# Designing a minibinder against Protein C10

Our target is Protein C10, from Panpulmonata.

Target sequence: MAYGKPHLTLHECKGALRDILDTFNLPENVAKLDEARLAAGNDMLKSMQNIFPTATQMQIQVIERYGFLADGEGLVQFTKVVRSYEDQDPDVRLLNSQLRSILLPPVTVTHPNVNQNGGS

Starting binder: SSKSAAEEFEDEGEFFKSEGPVSEEELREYREIARRFNEVKREIRKKGLYDDDEVFDLLYEIYAGAYNPPNTRKIRRVIRKLRKVVKEKRQ

Structure prediction before any mutation:
Amino acid sequence: MAYGKPHLTLHECKGALRDILDTFNLPENVAKLDEARLAAGNDMLKSMQNIFPTATQMQIQVIERYGFLADGEGLVQFTKVVRSYEDQDPDVRLLNSQLRSILLPPVTVTHPNVNQNGGS
Amino acid sequence: SSKSAAEEFEDEGEFFKSEGPVSEEELREYREIARRFNEVKREIRKKGLYDDDEVFDLLYEIYAGAYNPPNTRKIRRVIRKLRKVVKEKRQ
């Protein structure tokens, strides 16, 4: 009966994050995500635009099992729950960091200052 | 001075993913939203805020809201919030 604000325990939050990462790491899904990145060329924000719809489809299938709406609104609510646990649980922090690294493109854009930040 | 490198990622509403035909009125709305979004994206790029938690969450919300079916009212609100957040951050 709730309209998009389900409650997760910490244990369920970790389980959902692991399930999402497992889904992202399926070989066919890795290929889809890589394809989305390549299609954007060297535009960082275009890369995010291409990755996010594909990543959303993969994530909503998982979070639906945990009671969230299977759409963008449900995903936003799930992300909010994850962030509420990050400060108190190092496993949630690590899992969410891994999720974010999949969603953020590698730094391959030709920006004068950004590309030189790492150097090595 | 030309800002061609900073504007190469300009989007004309292509990030909206609709399941069916899109009317001329909807296309005009998508383009208007895209212009405002491009202004904010330029500022994000200038300040290097791609990995900022608040900026990332708002970007993700915009792109998730643009997909199946698009929620343009919510996207406009999130873009306004993103613009405010980006303006207040230093770098």

Every structure and outcome here is a computational prediction, and none comes from an assay.

## 1. E14P and D51N

We begin with two binder loop mutations, E14P and D51N, and predicted affinity hardly moves. E14 only grazes target Q49, and D51 target R100 and L104; neither replacement holds a steady contact. Elsewhere, the binder's G13 backbone hydrogen-bonds to target Q49 and its F16 meets target P53, while its F56 loses target F52. Those changes may offset one another. We keep the starting design.

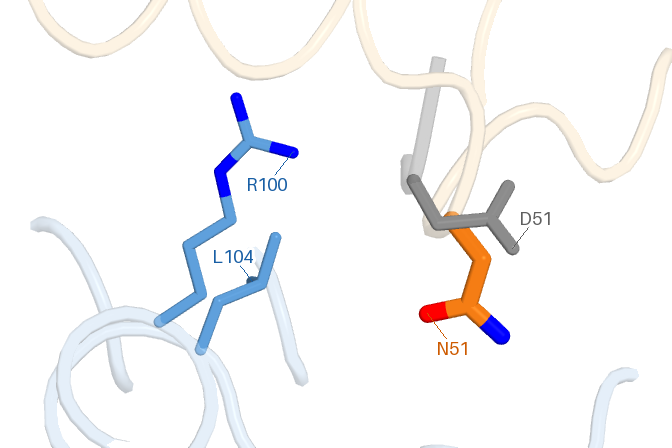
Binder D51N near target R100 and L104, with the old side chain gray, the new one orange and target residues blue. Only one of the repeated predictions is pictured each time, with dashes for its possible hydrogen bonds; the text goes by what most predictions agree on, which may be fewer bonds.

## 2. R45W

Next comes R45W, in the binder's first helix, with no real change in predicted affinity. The arginine only brushes target D43, and tryptophan finds no lasting partner. Binder Y60 picks up target T79, but we have no reason to switch designs.

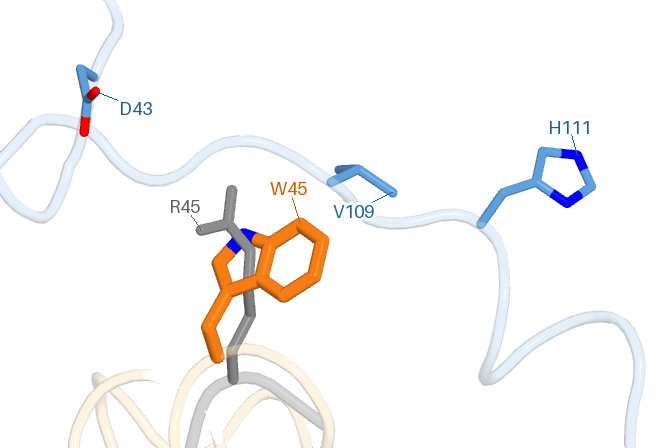
Binder R45W with target D43, V109 and H111.

## 3. Y50H, N71S and K74I

With Y50H, N71S and K74I, predicted affinity falls sharply, and the mutant cannot be placed reliably on the target. Beforehand, binder Y50 rests against target M44 and L45, while binder N71 grazes target E73 and binder K74 forms a salt bridge with it. Isoleucine cannot supply that charge, a plausible cost, though we cannot separate the mutations.

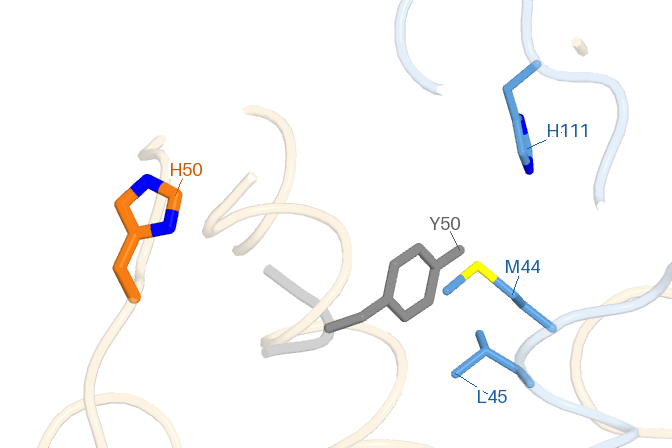
Binder Y50H, laid onto the earlier pose, with target M44, L45 and H111.

## 4. R45K, D52E and A64G

Now take R45K, D52E and A64G. Predicted affinity falls a long way, leaving no trustworthy binding geometry. The original residues barely reach target D43, R100 and G72, respectively, so their contacts explain little. Glycine might loosen the binder's second helix, but that is conjecture.

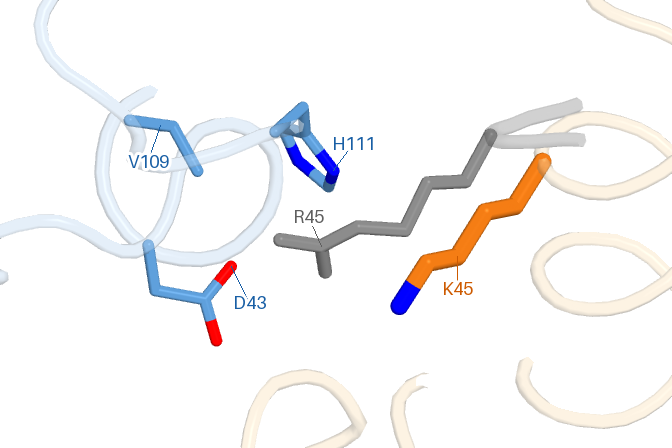
Binder R45K, laid onto the earlier pose, with target D43, V109 and H111.

## 5. E29D, F37L and Y60F

This mutant combines E29D, F37L and Y60F, and predicted affinity rises. Positions 29 and 37, in the first helix, make no steady target contact before or after. In the second helix, F60 keeps the tyrosine's packing against target F52 and L75, but loses target L103 and the hydrogen bond to target Q59.

Perhaps this greasy patch suits a ring without a hydroxyl, although the other mutations could matter through the binder's fold. We carry all three forward as the best design so far.

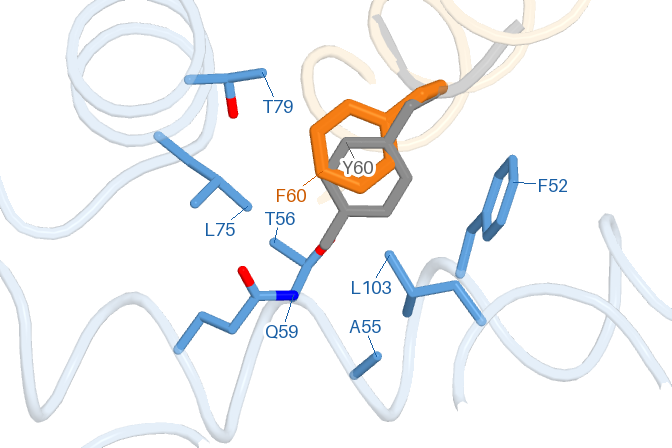
Binder Y60F among target F52, A55, T56, Q59, L75, T79 and L103.

## 6. R45L, F60Q and A64E

On that background, R45L, F60Q and A64E leave predicted affinity about level. Binder R45 now has a salt bridge to target D43, which leucine gives up while still touching target L45. Binder Q60 keeps target F52 but loses L75, and binder I44 slips off target L45.

In return, binder E64 reaches target L75 and hydrogen-bonds to target T79, and binder D57 packs against target R83. It looks like an even trade, and we leave it aside.

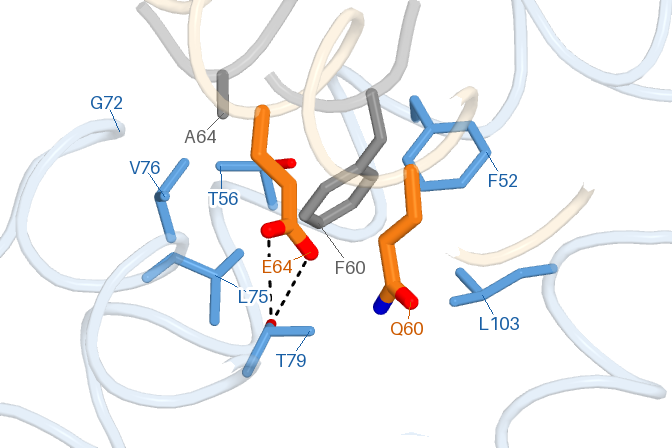
Binder F60Q and A64E with target F52, T56, G72, L75, V76, T79 and L103.

## 7. D51E, A64Y and Y67E

For D51E, A64Y and Y67E, we see a large fall in predicted affinity. Binder Y67, in the loop after the second helix, had lain against target T56 and Q57, hydrogen-bonding to the latter. Glutamate holds neither. Binder Y64 meets target G72, E51 only skims target R100 and L104, and binder E61 loses target V76. Losing the ring at 67 is a reasonable suspect, but it is not isolated here.

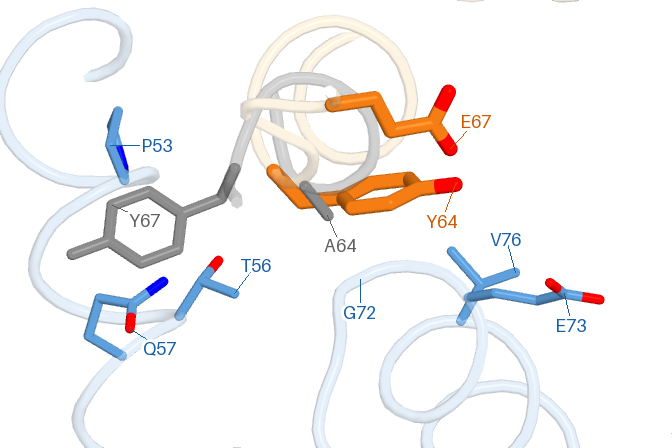
Binder A64Y and Y67E with target P53, T56, Q57, G72, E73 and V76.

## 8. F9G and Y67I

Pair F9G with Y67I, and predicted affinity falls. Glycine removes only a glancing contact with target K46. Isoleucine at 67 touches target T56 and G72, but loses both the packing and the hydrogen bond with target Q57. Hydrophobicity alone may not replace tyrosine's reach, though F9G could contribute too.

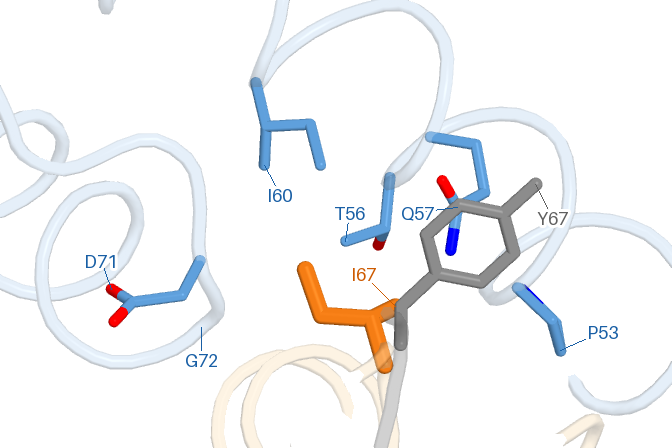
Binder Y67I with target P53, T56, Q57, I60, D71 and G72.

## 9. A64F

Here is A64F alone, and down goes predicted affinity. The alanine sits just at the edge of target T56, G72 and V76. Phenylalanine presses against T56, and binder D11 gains a salt bridge to target K46. Added contacts evidently need not help; my inference is that a bulky ring fits poorly here.

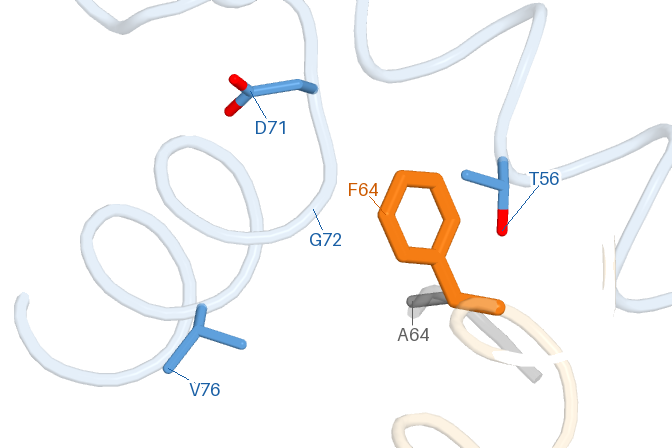
Binder A64F with target T56, D71, G72 and V76.

## 10. Y50E

Y50E changes the loop between the binder's first two helices, and predicted affinity rises. Glutamate lies against target M44 and L45, just as tyrosine did. Its carbon stem may provide enough packing while the charged tip stays in water, but the contacts do not explain the gain. This becomes the best design so far.

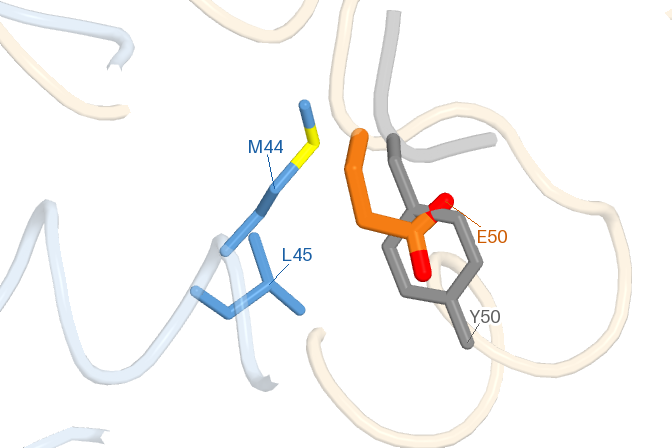
Binder Y50E beside target M44 and L45.

## 11. E12R

What about E12R? Predicted affinity is essentially unchanged. This reverses a charge in a binder loop, but neither side chain steadily touches the target, which probably explains the indifference. We keep glutamate.

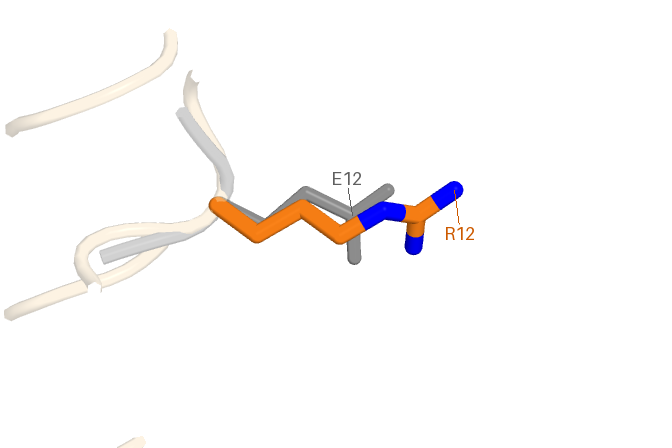
Binder E12R, with no target residue close enough to draw.

## 12. F9L, I44N and F60I

Put F9L, I44N and F60I together, and predicted affinity falls steeply, with no dependable model of the complex. Binder F9 had only grazed target K46, but I44 had covered target L45, and F60 target F52 and L75. A polar residue at 44 and a shorter, branched one at 60 could disturb both hydrophobic patches. We cannot apportion the loss.

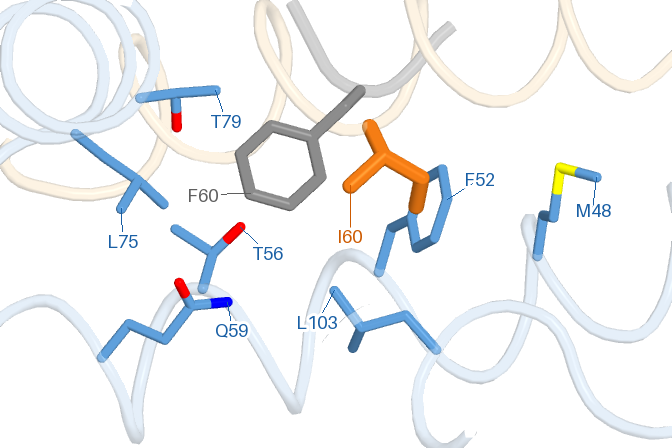
Binder F60I, laid onto the earlier pose, with target M48, F52, T56, Q59, L75, T79 and L103.

## 13. D51G

With D51G, predicted affinity holds about steady. A faint contact with target L104 gives way to an equally faint one with target M44. This loop side chain seems to contribute little, and the best design so far stays as it is.

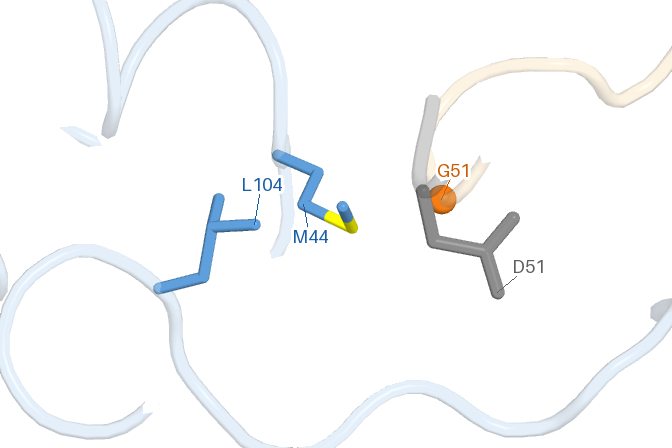
Binder D51G near target M44 and L104.

## 14. A5S, R45K and Y63W

The combination A5S, R45K and Y63W brings a large fall in predicted affinity. Position 5 has no steady target contact either way, and lysine at 45 preserves arginine's contacts with target D43 and L45. The visible loss is in the second helix, where Y63 spanned target Q49 and F52 and tryptophan keeps only F52. The larger ring may sit awkwardly, though it is not tested alone.

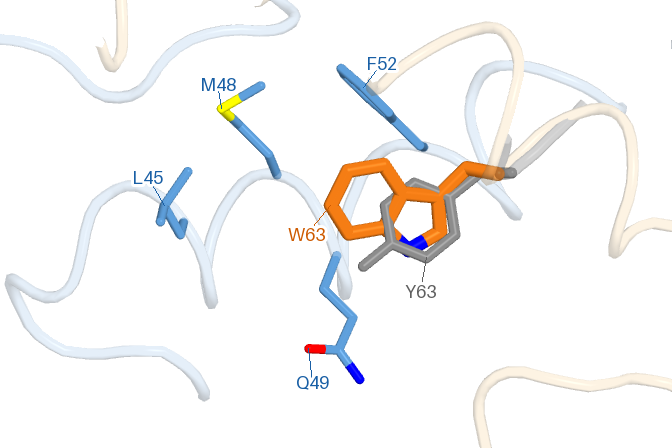
Binder Y63W with target L45, M48, Q49 and F52.

## 15. F56S, Y63L and A64N

F56S, Y63L and A64N all lie in the second helix. Predicted affinity falls dramatically, and no convincing placement emerges. Binder F56 had nestled among target F52, R100, L103 and L104, a space serine is too small to fill. Leucine replaces the ring against target Q49 and F52, and asparagine enlarges a marginal contact site. Removing both aromatics probably strips away central packing, but their separate costs are unknown.

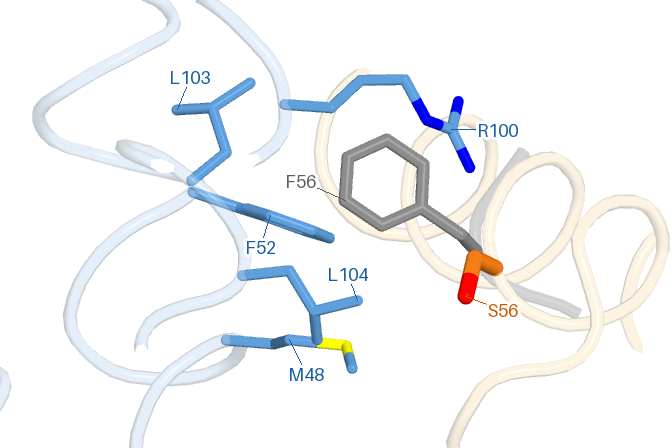
Binder F56S, laid onto the earlier pose, with target M48, F52, R100, L103 and L104.

## 16. E12R and P70K

Now E12R returns alongside P70K, and predicted affinity rises. R12 still has no steady partner, while K70, in the loop before the third helix, just reaches target E73, which proline did not. Binder F60 regains target L103, and binder Y67 forms a backbone-to-backbone hydrogen bond with target G72.

Since E12R alone made no difference, P70K is the likelier cause. Replacing proline may let the loop settle, with lysine suiting the nearby negative charge. Both mutations join the best design so far.

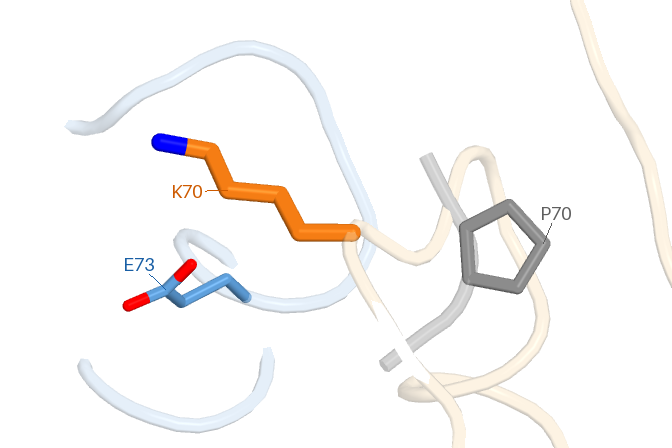
Binder P70K near target E73, with the old binder laid onto the new pose.

## 17. K41M

A single mutation in the first helix, K41M, makes predicted affinity fall sharply. Lysine had done double duty, packing against target L45 and hydrogen-bonding to target Q49. Methionine keeps only the packing, and the binder shifts. Its L59 gains target M48, but its I44 and E50 lose target L45, and its F60 loses target L103. Lysine's polar tip appears to help hold the whole interface in register.

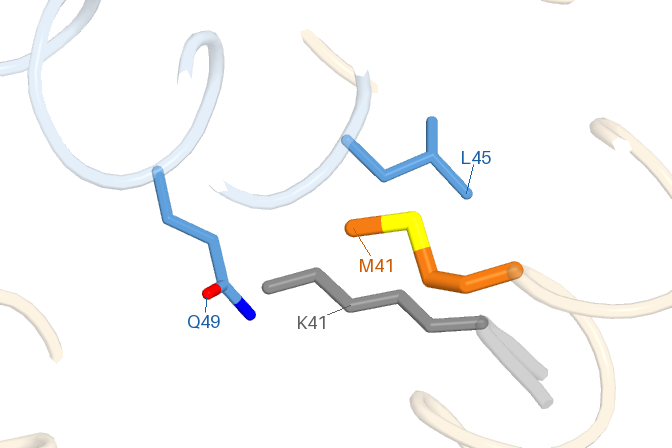
Binder K41M with target L45 and Q49.

## 18. Y67Q

With Y67Q, the fall in predicted affinity is large. Tyrosine had spread across target T56, Q57, I60 and D71, its backbone bonded to target G72. Glutamine touches only target P53 and T56, and the backbone bond disappears. Together with the glutamate and isoleucine mutants, this suggests that the broad ring anchors the loop.

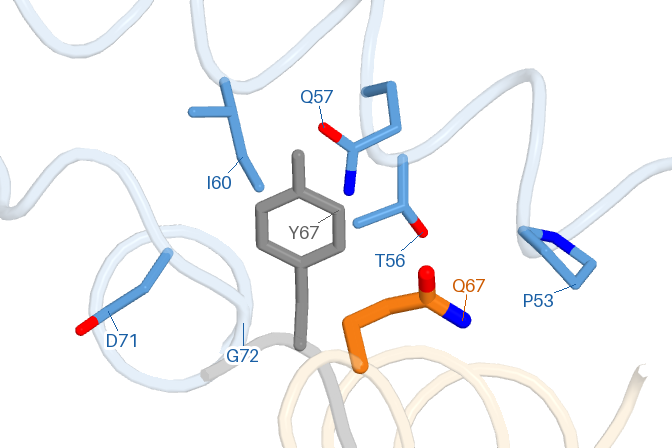
Binder Y67Q with target P53, T56, Q57, I60, D71 and G72.

## The resulting design

Our overall best is mutant 16, carrying E12R, E29D, F37L, Y50E, Y60F and P70K. Its predicted affinity is far above the starting design's, and its interface is modelled with confidence.

Final binder: SSKSAAEEFEDRGEFFKSEGPVSEEELRDYREIARRLNEVKREIRKKGLEDDDEVFDLLFEIYAGAYNPKNTRKIRRVIRKLRKVVKEKRQ

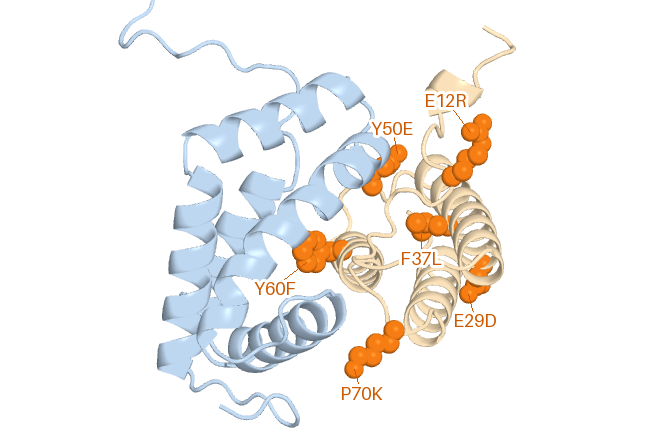
The final complex, with the target pale blue, the binder pale orange and side chains that differ from the start as orange spheres.

## What this target wants

The predictions favor an aromatic face on the binder's second helix: F56 against target F52, R100, L103 and L104, F60 against target F52, L75 and L103, and Y63 against target Q49 and F52. That evidence comes from combined mutations, and one combination tolerates glutamine at 60.

The clearest individual preferences are binder K41, with a stem for target L45 and a hydrogen-bond donor for target Q49, and binder Y67, with a ring spanning target T56, Q57, I60 and D71. Glutamate is favored over tyrosine at 50, and lysine probably over proline at 70.

Around them, binder I44 covers target L45 and binder E61 meets target V76. Binder R45, D57 and K74 pair with the target's oppositely charged D43, R100 and E73, though these salt bridges are not shown to be essential.

For predicted affinity, avoid removing the polar tip at binder position 41, replacing the ring at 67, or putting a bulky aromatic at 64, where alanine suffices against target L75. Be wary, too, of tryptophan at 63 and of stripping the aromatic face.